A leucine lies on a loop of a bacterial fimbrial protein, presenting a greasy side chain among polar and charged neighbors. That protein is our target, and the binder is an antibody Fv made of two chains, VH and VL. Every structure here is a model, and every effect on binding is a computed estimate that no experiment has checked.

Target: MKPFLRLFFFCIILMHLGSASTMAHDGTVYIVGTVKSKTCIISPDSENLIVRMSDVATGQFTNQKNNTPWEHFAINLENCGAGLNNISTHFEGTPNQGNADLLSLTGGPGYASGVAIGIYNPDKTLIPLGDESQLFTLSNNQLTATLDFYARYLADGGAVSPGTANAAATFILTYA

Starting design: VH: QVQLQQSGPDVVRPGVSVKISCKGSGYNFTLSRMHWVKQSHAKSLEWIGVIKPKNGETKYNQKFKGKAAITVDKSSSTAYLELARLTSEDSAIYYCASSIPQTIMIYWGQGTSVTVSS VL: DIVLTQSPATLSVTPGDSVSLSCRASQTVFEFLHWYQQKSHESPRLLIKYAEISASGIPSRFSGSGSGTDFTLSINSVETEDFGMYFCQQSFLKPYTFGAGTKLELK

The two are predicted to dock like this:
Amino acid sequence: MKPFLRLFFFCIILMHLGSASTMAHDGTVYIVGTVKSKTCIISPDSENLIVRMSDVATGQFTNQKNNTPWEHFAINLENCGAGLNNISTHFEGTPNQGNADLLSLTGGPGYASGVAIGIYNPDKTLIPLGDESQLFTLSNNQLTATLDFYARYLADGGAVSPGTANAAATFILTYA
Amino acid sequence: QVQLQQSGPDVVRPGVSVKISCKGSGYNFTLSRMHWVKQSHAKSLEWIGVIKPKNGETKYNQKFKGKAAITVDKSSSTAYLELARLTSEDSAIYYCASSIPQTIMIYWGQGTSVTVSS
Amino acid sequence: DIVLTQSPATLSVTPGDSVSLSCRASQTVFEFLHWYQQKSHESPRLLIKYAEISASGIPSRFSGSGSGTDFTLSINSVETEDFGMYFCQQSFLKPYTFGAGTKLELK
Repeated sequence: MKPFLRLFFFCIILMHLGSASTMAHDGTVYIVGTVKSKTCIISPDSENLIVRMSDVATGQFTNQKNNTPWEHFAINLENCGAGLNNISTHFEGTPNQGNADLLSLTGGPGYASGVAIGIYNPDKTLIPLGDESQLFTLSNNQLTATLDFYARYLADGGAVSPGTANAAATFILTYA
Repeated sequence: QVQLQQSGPDVVRPGVSVKISCKGSGYNFTLSRMHWVKQSHAKSLEWIGVIKPKNGETKYNQKFKGKAAITVDKSSSTAYLELARLTSEDSAIYYCASSIPQTIMIYWGQGTSVTVSS
Repeated sequence: DIVLTQSPATLSVTPGDSVSLSCRASQTVFEFLHWYQQKSHESPRLLIKYAEISASGIPSRFSGSGSGTDFTLSINSVETEDFGMYFCQQSFLKPYTFGAGTKLELK
């Protein structure tokens, strides 16, 4: 480790030792934020956001539609500067090997496989990993903003096996 | 209003290269993705690949690796498709399409006809 | 690559008829299936995204349904401007792939 390293380490692995038996995906998505210039402050409740995912069964992936829950989360902003009209967001993290638009689970012994996390706009359209969200429009002189998203578990095209289903991502805001 | 304006039709001989342009306007070109799609005379549509103008990163359909090269010029908001060593099988209409706000192919150019004539 | 099979290849109808166009995927694409319309001498136009969500500005007579491997585009009361080609496209896995299309034509 470099003794003069001042980098903030965004990749935090959340290990959950669940008492669940056969098919508990006791998953948590840990989202860490970065603001690039102008001119909102990330509200304290959104700086190290934890999105708690509902448990899912492997049967929710196998036949047709992802029947997994839509997990709402929001990034709250405050002290937005005057003249700020639009905000978009992109998420960075380890891409899933089967489908690179999806966020990979952390992985390791006891972790689920064949499953990844999709991050979505409010209209439930996918935000591919590394791509910008839809624009959130601010009224003139709006001082706060809530950027709404959804997360859900998705099959990645591989064989689904049960296990822990945690992941981590960072978010980056773009102001216009 | 979003517009994707493509270069005009080309008639070329076998063995040469052609470069098709697609100029985007009315949206944030740098924050979008630009796709290219081939439509052969049998009306079939084939996805060629995509570029992220922000960093120049590309992904190709394996079928078109070595045939197609996708590039951008951010300063002019223009994407390019270059097709190398043309054969009659490359005769088609080529479309650019933008995924705005980066979800799916929403906006399409008018298409560019390429005819490879021996 | 994921193969999308559209049926029928041609559908001949009279304006006012209601029709259904089928798209079947060779493996599940879940909800990542989109529908496009292409009229003669025009570029494709997005109709339906993510199986069931209408694109902006699309008439309500167009609707989508299905998931996994079996998808349907429904046109309630076909109008004369609806004649043309209809393609399905999957975005679950790259390379993205298209069906061969269904031609909707006047009977």

Numbering runs sequentially along each chain, not by an antibody convention. Binder residues carry a VH or VL label, and unlabeled residues belong to the target. The leucine is Leu126, and at the start VL Phe32 and VL Tyr50 rest against it. Each mutant is built on the current lead, the best design so far, and compared with it.

The first mutant has serine in place of VH Thr103 and arginine in place of VL Phe92, and it comes out behind in the prediction. The threonine, in CDR-H3, has no steady contact. The phenylalanine, in CDR-L3, lies against Asp156 and Gly157, and its backbone hydrogen-bonds to Asn99. Arginine near an aspartate sounds attractive, but the mutant cannot be placed reliably on the target, and neither edit can be blamed alone.

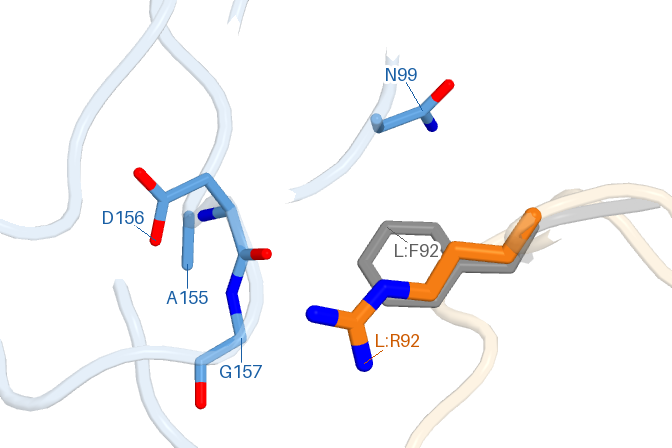
Arginine in place of VL Phe92 near Asn99, Asp156 and Gly157, with the old side chain gray, the new one orange and target residues blue. Dashes in these pictures mark polar contacts in a single prediction; the text counts only contacts that most of the models share.

Phenylalanine in place of VH Leu31 scores below the current lead. This CDR-H1 leucine touches Glu132 and Thr174. A larger, stiffer ring may fit poorly there, though the modeled complex is too uncertain to show it.

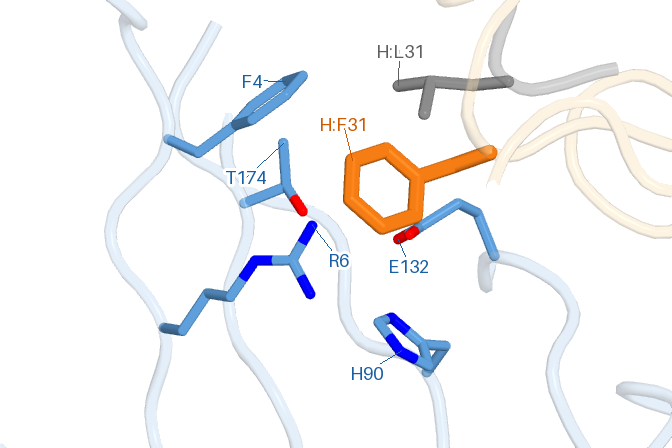
Phenylalanine in place of VH Leu31, with His90, Glu132 and Thr174.

Tyrosine in place of VL Phe92 comes out about level in the prediction and is not kept. The backbone bond to Asn99 survives, while packing against Asp156 and Gly157 gives way to hydrogen bonds with the backbone of Ala155 and Gly157. Polar groups must shed water to pair up, which may explain the even trade.

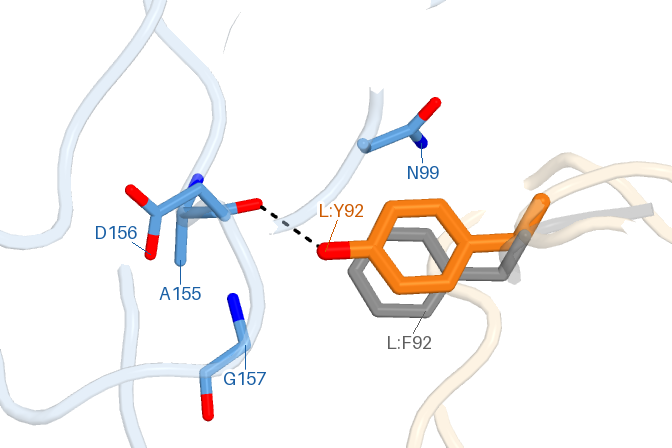
Tyrosine in place of VL Phe92, with Asn99, Ala155 and Gly157.

Tyrosine in place of VL Glu31 is computed to be strongly unfavorable. From CDR-L1, the glutamate forms a salt bridge with Arg152 and a hydrogen bond with Asn66. The mutant has no dependable binding geometry, plausibly because a bulky neutral ring cannot replace that charge pairing.

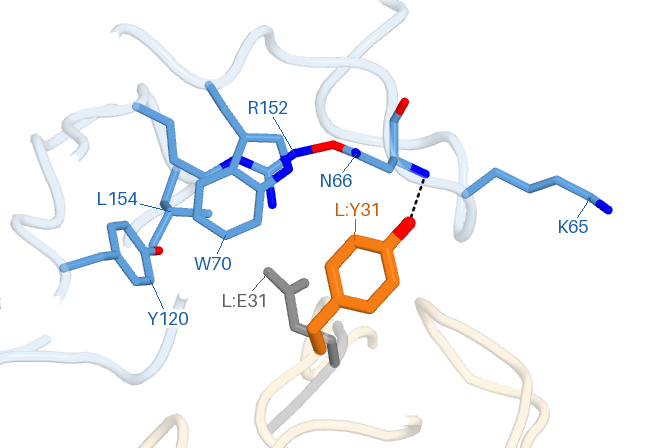
Tyrosine in place of VL Glu31, with Asn66, Tyr120 and Arg152.

With lysine in place of VL Tyr50, the design scores below the current lead. The CDR-L2 ring covers Thr125 and Leu126. A flexible, charged chain is probably a poorer partner for that surface, although its own contacts remain unresolved.

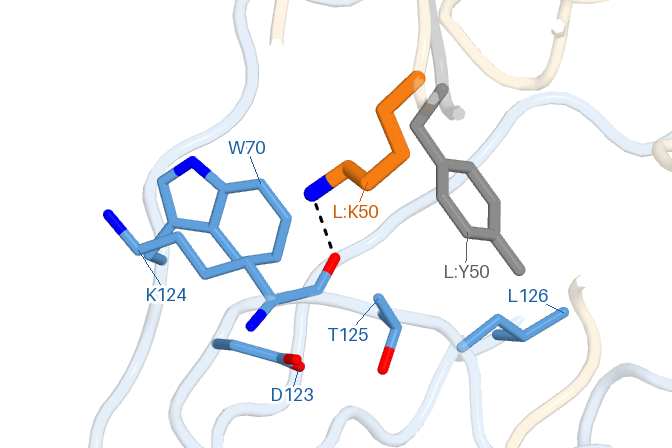
Lysine in place of VL Tyr50, with Asp123, Thr125 and Leu126.

Glycine in place of VH Gln102 comes out ahead in the prediction, and this mutant becomes the current lead. The CDR-H3 glutamine only grazes Leu126, whereas glycine also brushes Pro128, Asp131 and Glu132. Elsewhere, VL Thr69 gains a hydrogen bond to Gln64, and VL Glu52 loses its salt bridge to Lys65. Removing the side chain may let the loop settle more comfortably.

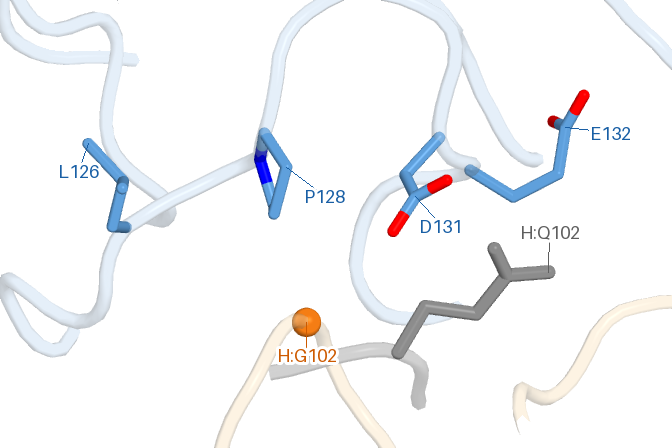
Glycine in place of VH Gln102, with Leu126, Pro128, Asp131 and Glu132.

Phenylalanine in place of VH Arg33, together with threonine in place of VH Pro101, scores far below the current lead. The CDR-H1 arginine lies against Pro128 and makes a salt bridge with Asp131, while the CDR-H3 proline meets Gln134. No trustworthy complex emerges. Lost charge pairing, a looser loop or both could be responsible.

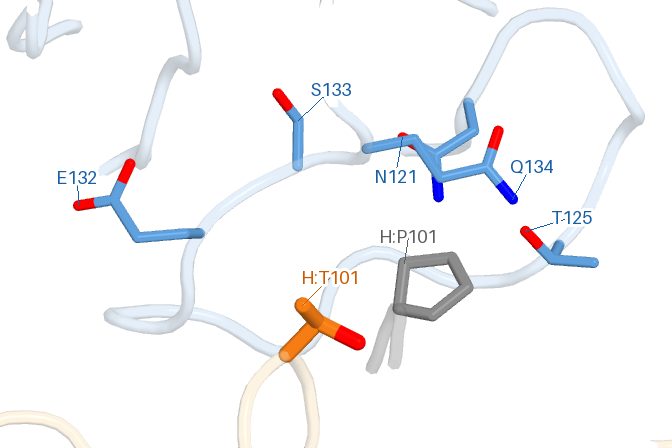
Threonine in place of VH Pro101, with Glu132, Ser133 and Gln134.

Arginine in place of VH Pro101 is computed to be unfavorable. Packing shifts from Gln134 to Leu135, and the new charge finds no salt bridge. Proline's compact ring may hold this loop in a more suitable shape.

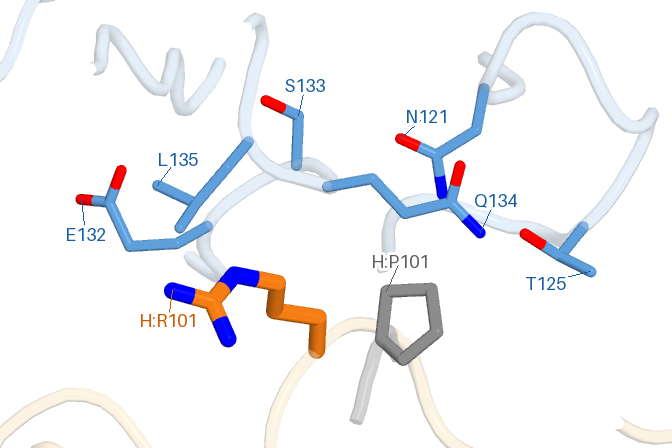
Arginine in place of VH Pro101, with Gln134 and Leu135.

A mutant with glycine in place of VL Leu93 comes out behind in the prediction. This CDR-L3 leucine skims Gly98, Asn99 and Asp156, and glycine keeps no lasting contact. Even light contact may be worth something, or glycine may make the loop too mobile.

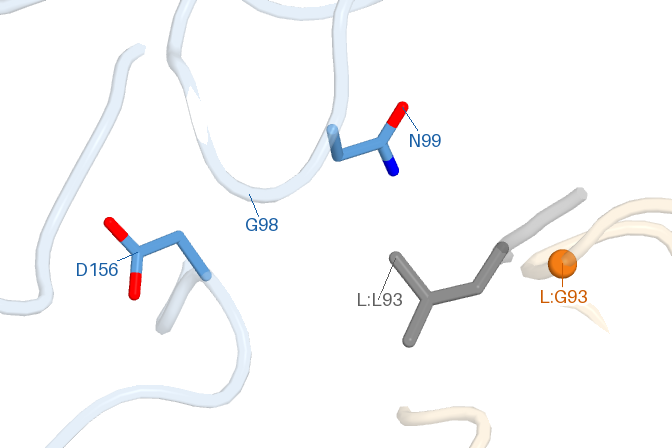
Glycine in place of VL Leu93, with Gly98, Asn99 and Asp156.

Histidine in place of VL Phe92 scores far below the current lead. Phenylalanine offers packing against Asp156 and the backbone bond to Asn99, whereas the mutant's placement is uncertain. Histidine has the same backbone, so its smaller, more polar ring is the likely difficulty.

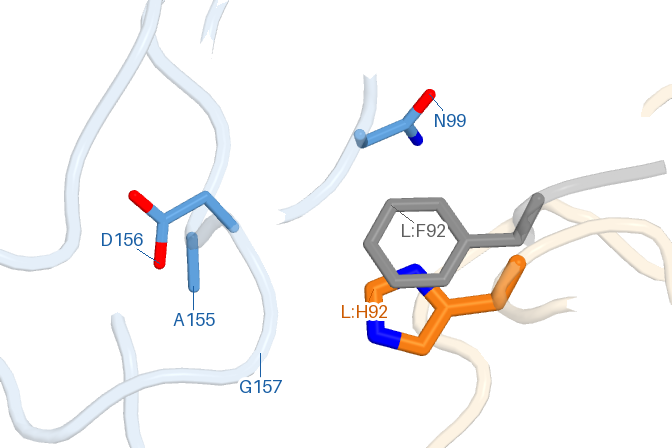
Histidine in place of VL Phe92, with Asn99 and Asp156.

Asparagine in place of VH Leu31 and tyrosine in place of VL Phe30 are together computed to be favorable, and both are carried forward. The asparagine gives up leucine's contact with Glu132. In CDR-L1, the tyrosine retains packing against Asn66 and Ala155, adds Leu154, and hydrogen-bonds to the backbone of Phe61 and Ala155. Adding a hydroxyl to an already seated ring is a plausible gain, but the edits are not tested apart.

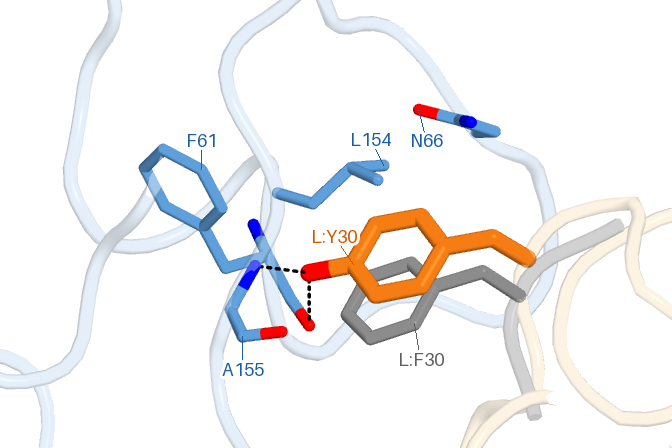
Tyrosine in place of VL Phe30, with Phe61, Asn66, Leu154 and Ala155.

With isoleucine in place of both VH Thr30 and VL Val29, the mutant scores above the current lead and replaces it. These positions, in CDR-H1 and CDR-L1, make no persistent contact with the target before or after, so the contacts do not explain the gain.

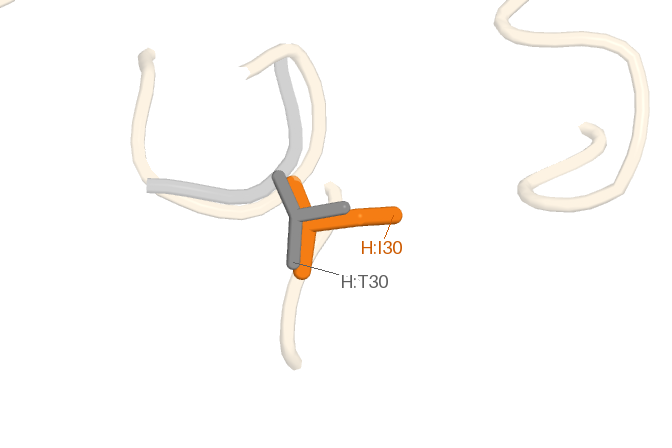
Isoleucine in place of VH Thr30, with no target residue near enough to draw.

Proline in place of VH Ile104, paired with phenylalanine in place of VL Leu93, comes out ahead in the prediction, and both edits stay. Neither the old nor the new CDR-H3 residue engages the target steadily, but the phenylalanine presses against Asp156 and Gly157, which leucine only brushed. VH Asn31 now meets Glu132, and salt bridges form from VH Lys52 to Asp131 and from VH Lys54 to Glu132. Fuller packing, a stiffer loop or both may contribute.

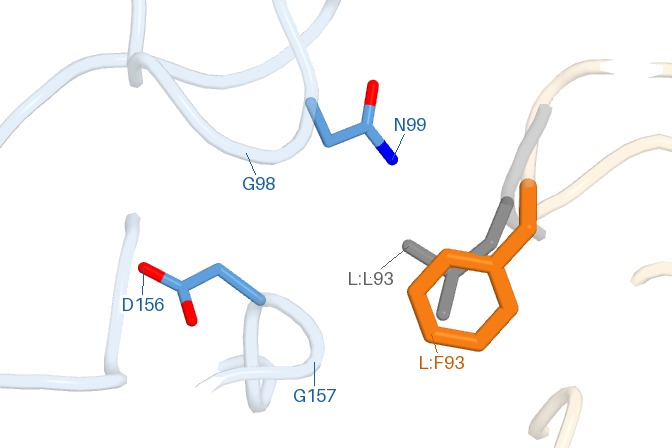
Phenylalanine in place of VL Leu93, with Asp156 and Gly157.

Glutamine in place of VH Gly102, a return to the starting residue, is computed to be unfavorable. Glycine lightly touches Asn121, Thr125, Leu126 and Gln134. Glutamine hydrogen-bonds to Asp123 and Gln134 and leans on the latter, while VH Pro101 loses its own contact with Gln134. The new bonds apparently do not repay the cost of accommodating a side chain.

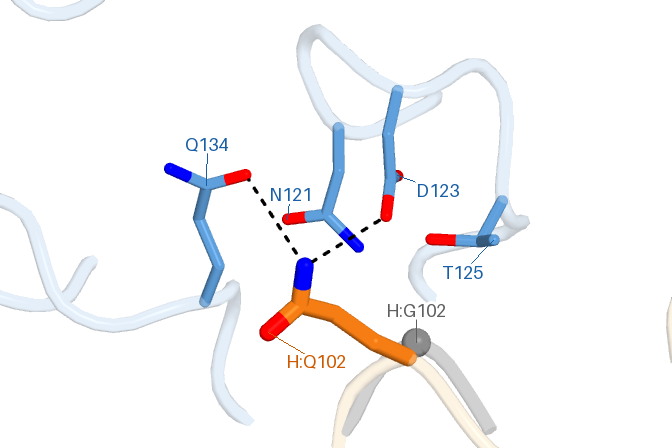
Glutamine in place of VH Gly102, with Asp123 and Gln134.

Glutamate in place of VL Lys49 and serine in place of VL Tyr50 together come out far behind in the prediction. The framework lysine grazes Asp123, Thr125 and Gln134, and the tyrosine covers Thr125 and Leu126 while hydrogen-bonding to the Leu126 backbone. Neither replacement holds a contact. VH Pro101 gains packing against Asp131, but VH Arg33 loses Pro128, and VH Asn31 and VH Lys54 lose Glu132. Both removing the ring and putting an acid near Asp123 could be costly.

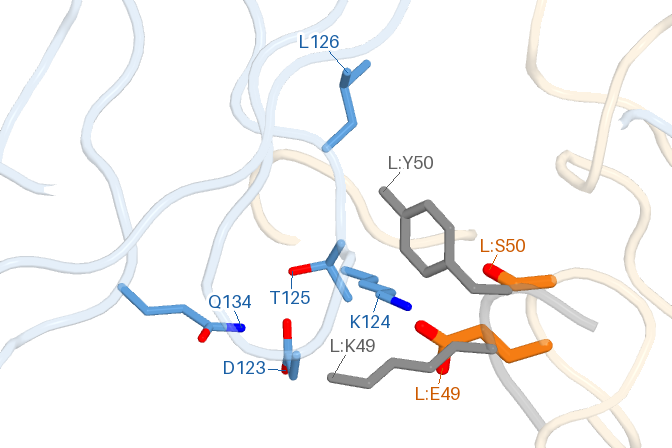
Glutamate in place of VL Lys49 and serine in place of VL Tyr50, with Asp123, Thr125 and Leu126.

A mutant with lysine in place of VL Phe32 and leucine in place of VL Phe93 scores far below the current lead. The CDR-L1 ring sits on Tyr120, Leu126 and Leu154, and the CDR-L3 ring on Asp156 and Gly157. Without them, the model finds no convincing arrangement. A charge on that hydrophobic patch is the stronger suspect, since earlier leads tolerate the leucine, but the lysine is not tested alone.

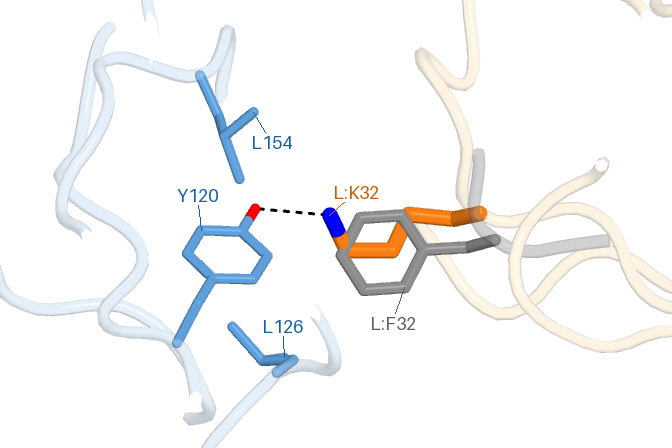
Lysine in place of VL Phe32, with Tyr120, Leu126 and Leu154.

The best design overall carries the new residues VH Ile30, VH Asn31, VH Gly102 and VH Pro104, along with VL Ile29, VL Tyr30 and VL Phe93. It comes out far ahead of the start in the prediction, and its interface is modeled with confidence.

Final design: VH: QVQLQQSGPDVVRPGVSVKISCKGSGYNFINSRMHWVKQSHAKSLEWIGVIKPKNGETKYNQKFKGKAAITVDKSSSTAYLELARLTSEDSAIYYCASSIPGTPMIYWGQGTSVTVSS VL: DIVLTQSPATLSVTPGDSVSLSCRASQTIYEFLHWYQQKSHESPRLLIKYAEISASGIPSRFSGSGSGTDFTLSINSVETEDFGMYFCQQSFFKPYTFGAGTKLELK

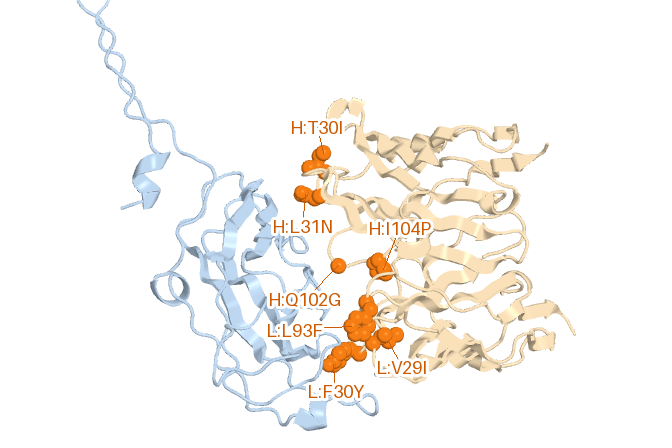
The whole final complex, with the target pale blue, the binder pale orange and side chains that differ from the start as orange spheres.

Against this target, the predictions favor aromatic rings from VL: VL Phe32 on Tyr120, Leu126 and Leu154, VL Tyr50 on Thr125 and Leu126, VL Tyr30 on Asn66 and Leu154, and VL Phe93 on Asp156 and Gly157. Both binder tyrosines also hydrogen-bond to the target's backbone. VL Phe92 ends up against Leu102 and Leu154, and tyrosine is the only replacement tried there that holds level.

Around these rings, the favored design matches charges. VL Glu31 pairs with Arg152, while VH Arg33, VH Lys52, VH Lys54 and VL Lys94 face the acidic group of Asp101, Asp131 and Glu132. In CDR-H3, the predictions prefer compact residues, VH Pro101 and VH Gly102. They argue against trading the rings for small or charged side chains, replacing VL Glu31 or VH Arg33 with aromatics, or putting a bulky ring at VH position 31, though some of these cautions rest on paired edits. An added hydrogen bond is not enough, by itself, to improve predicted binding.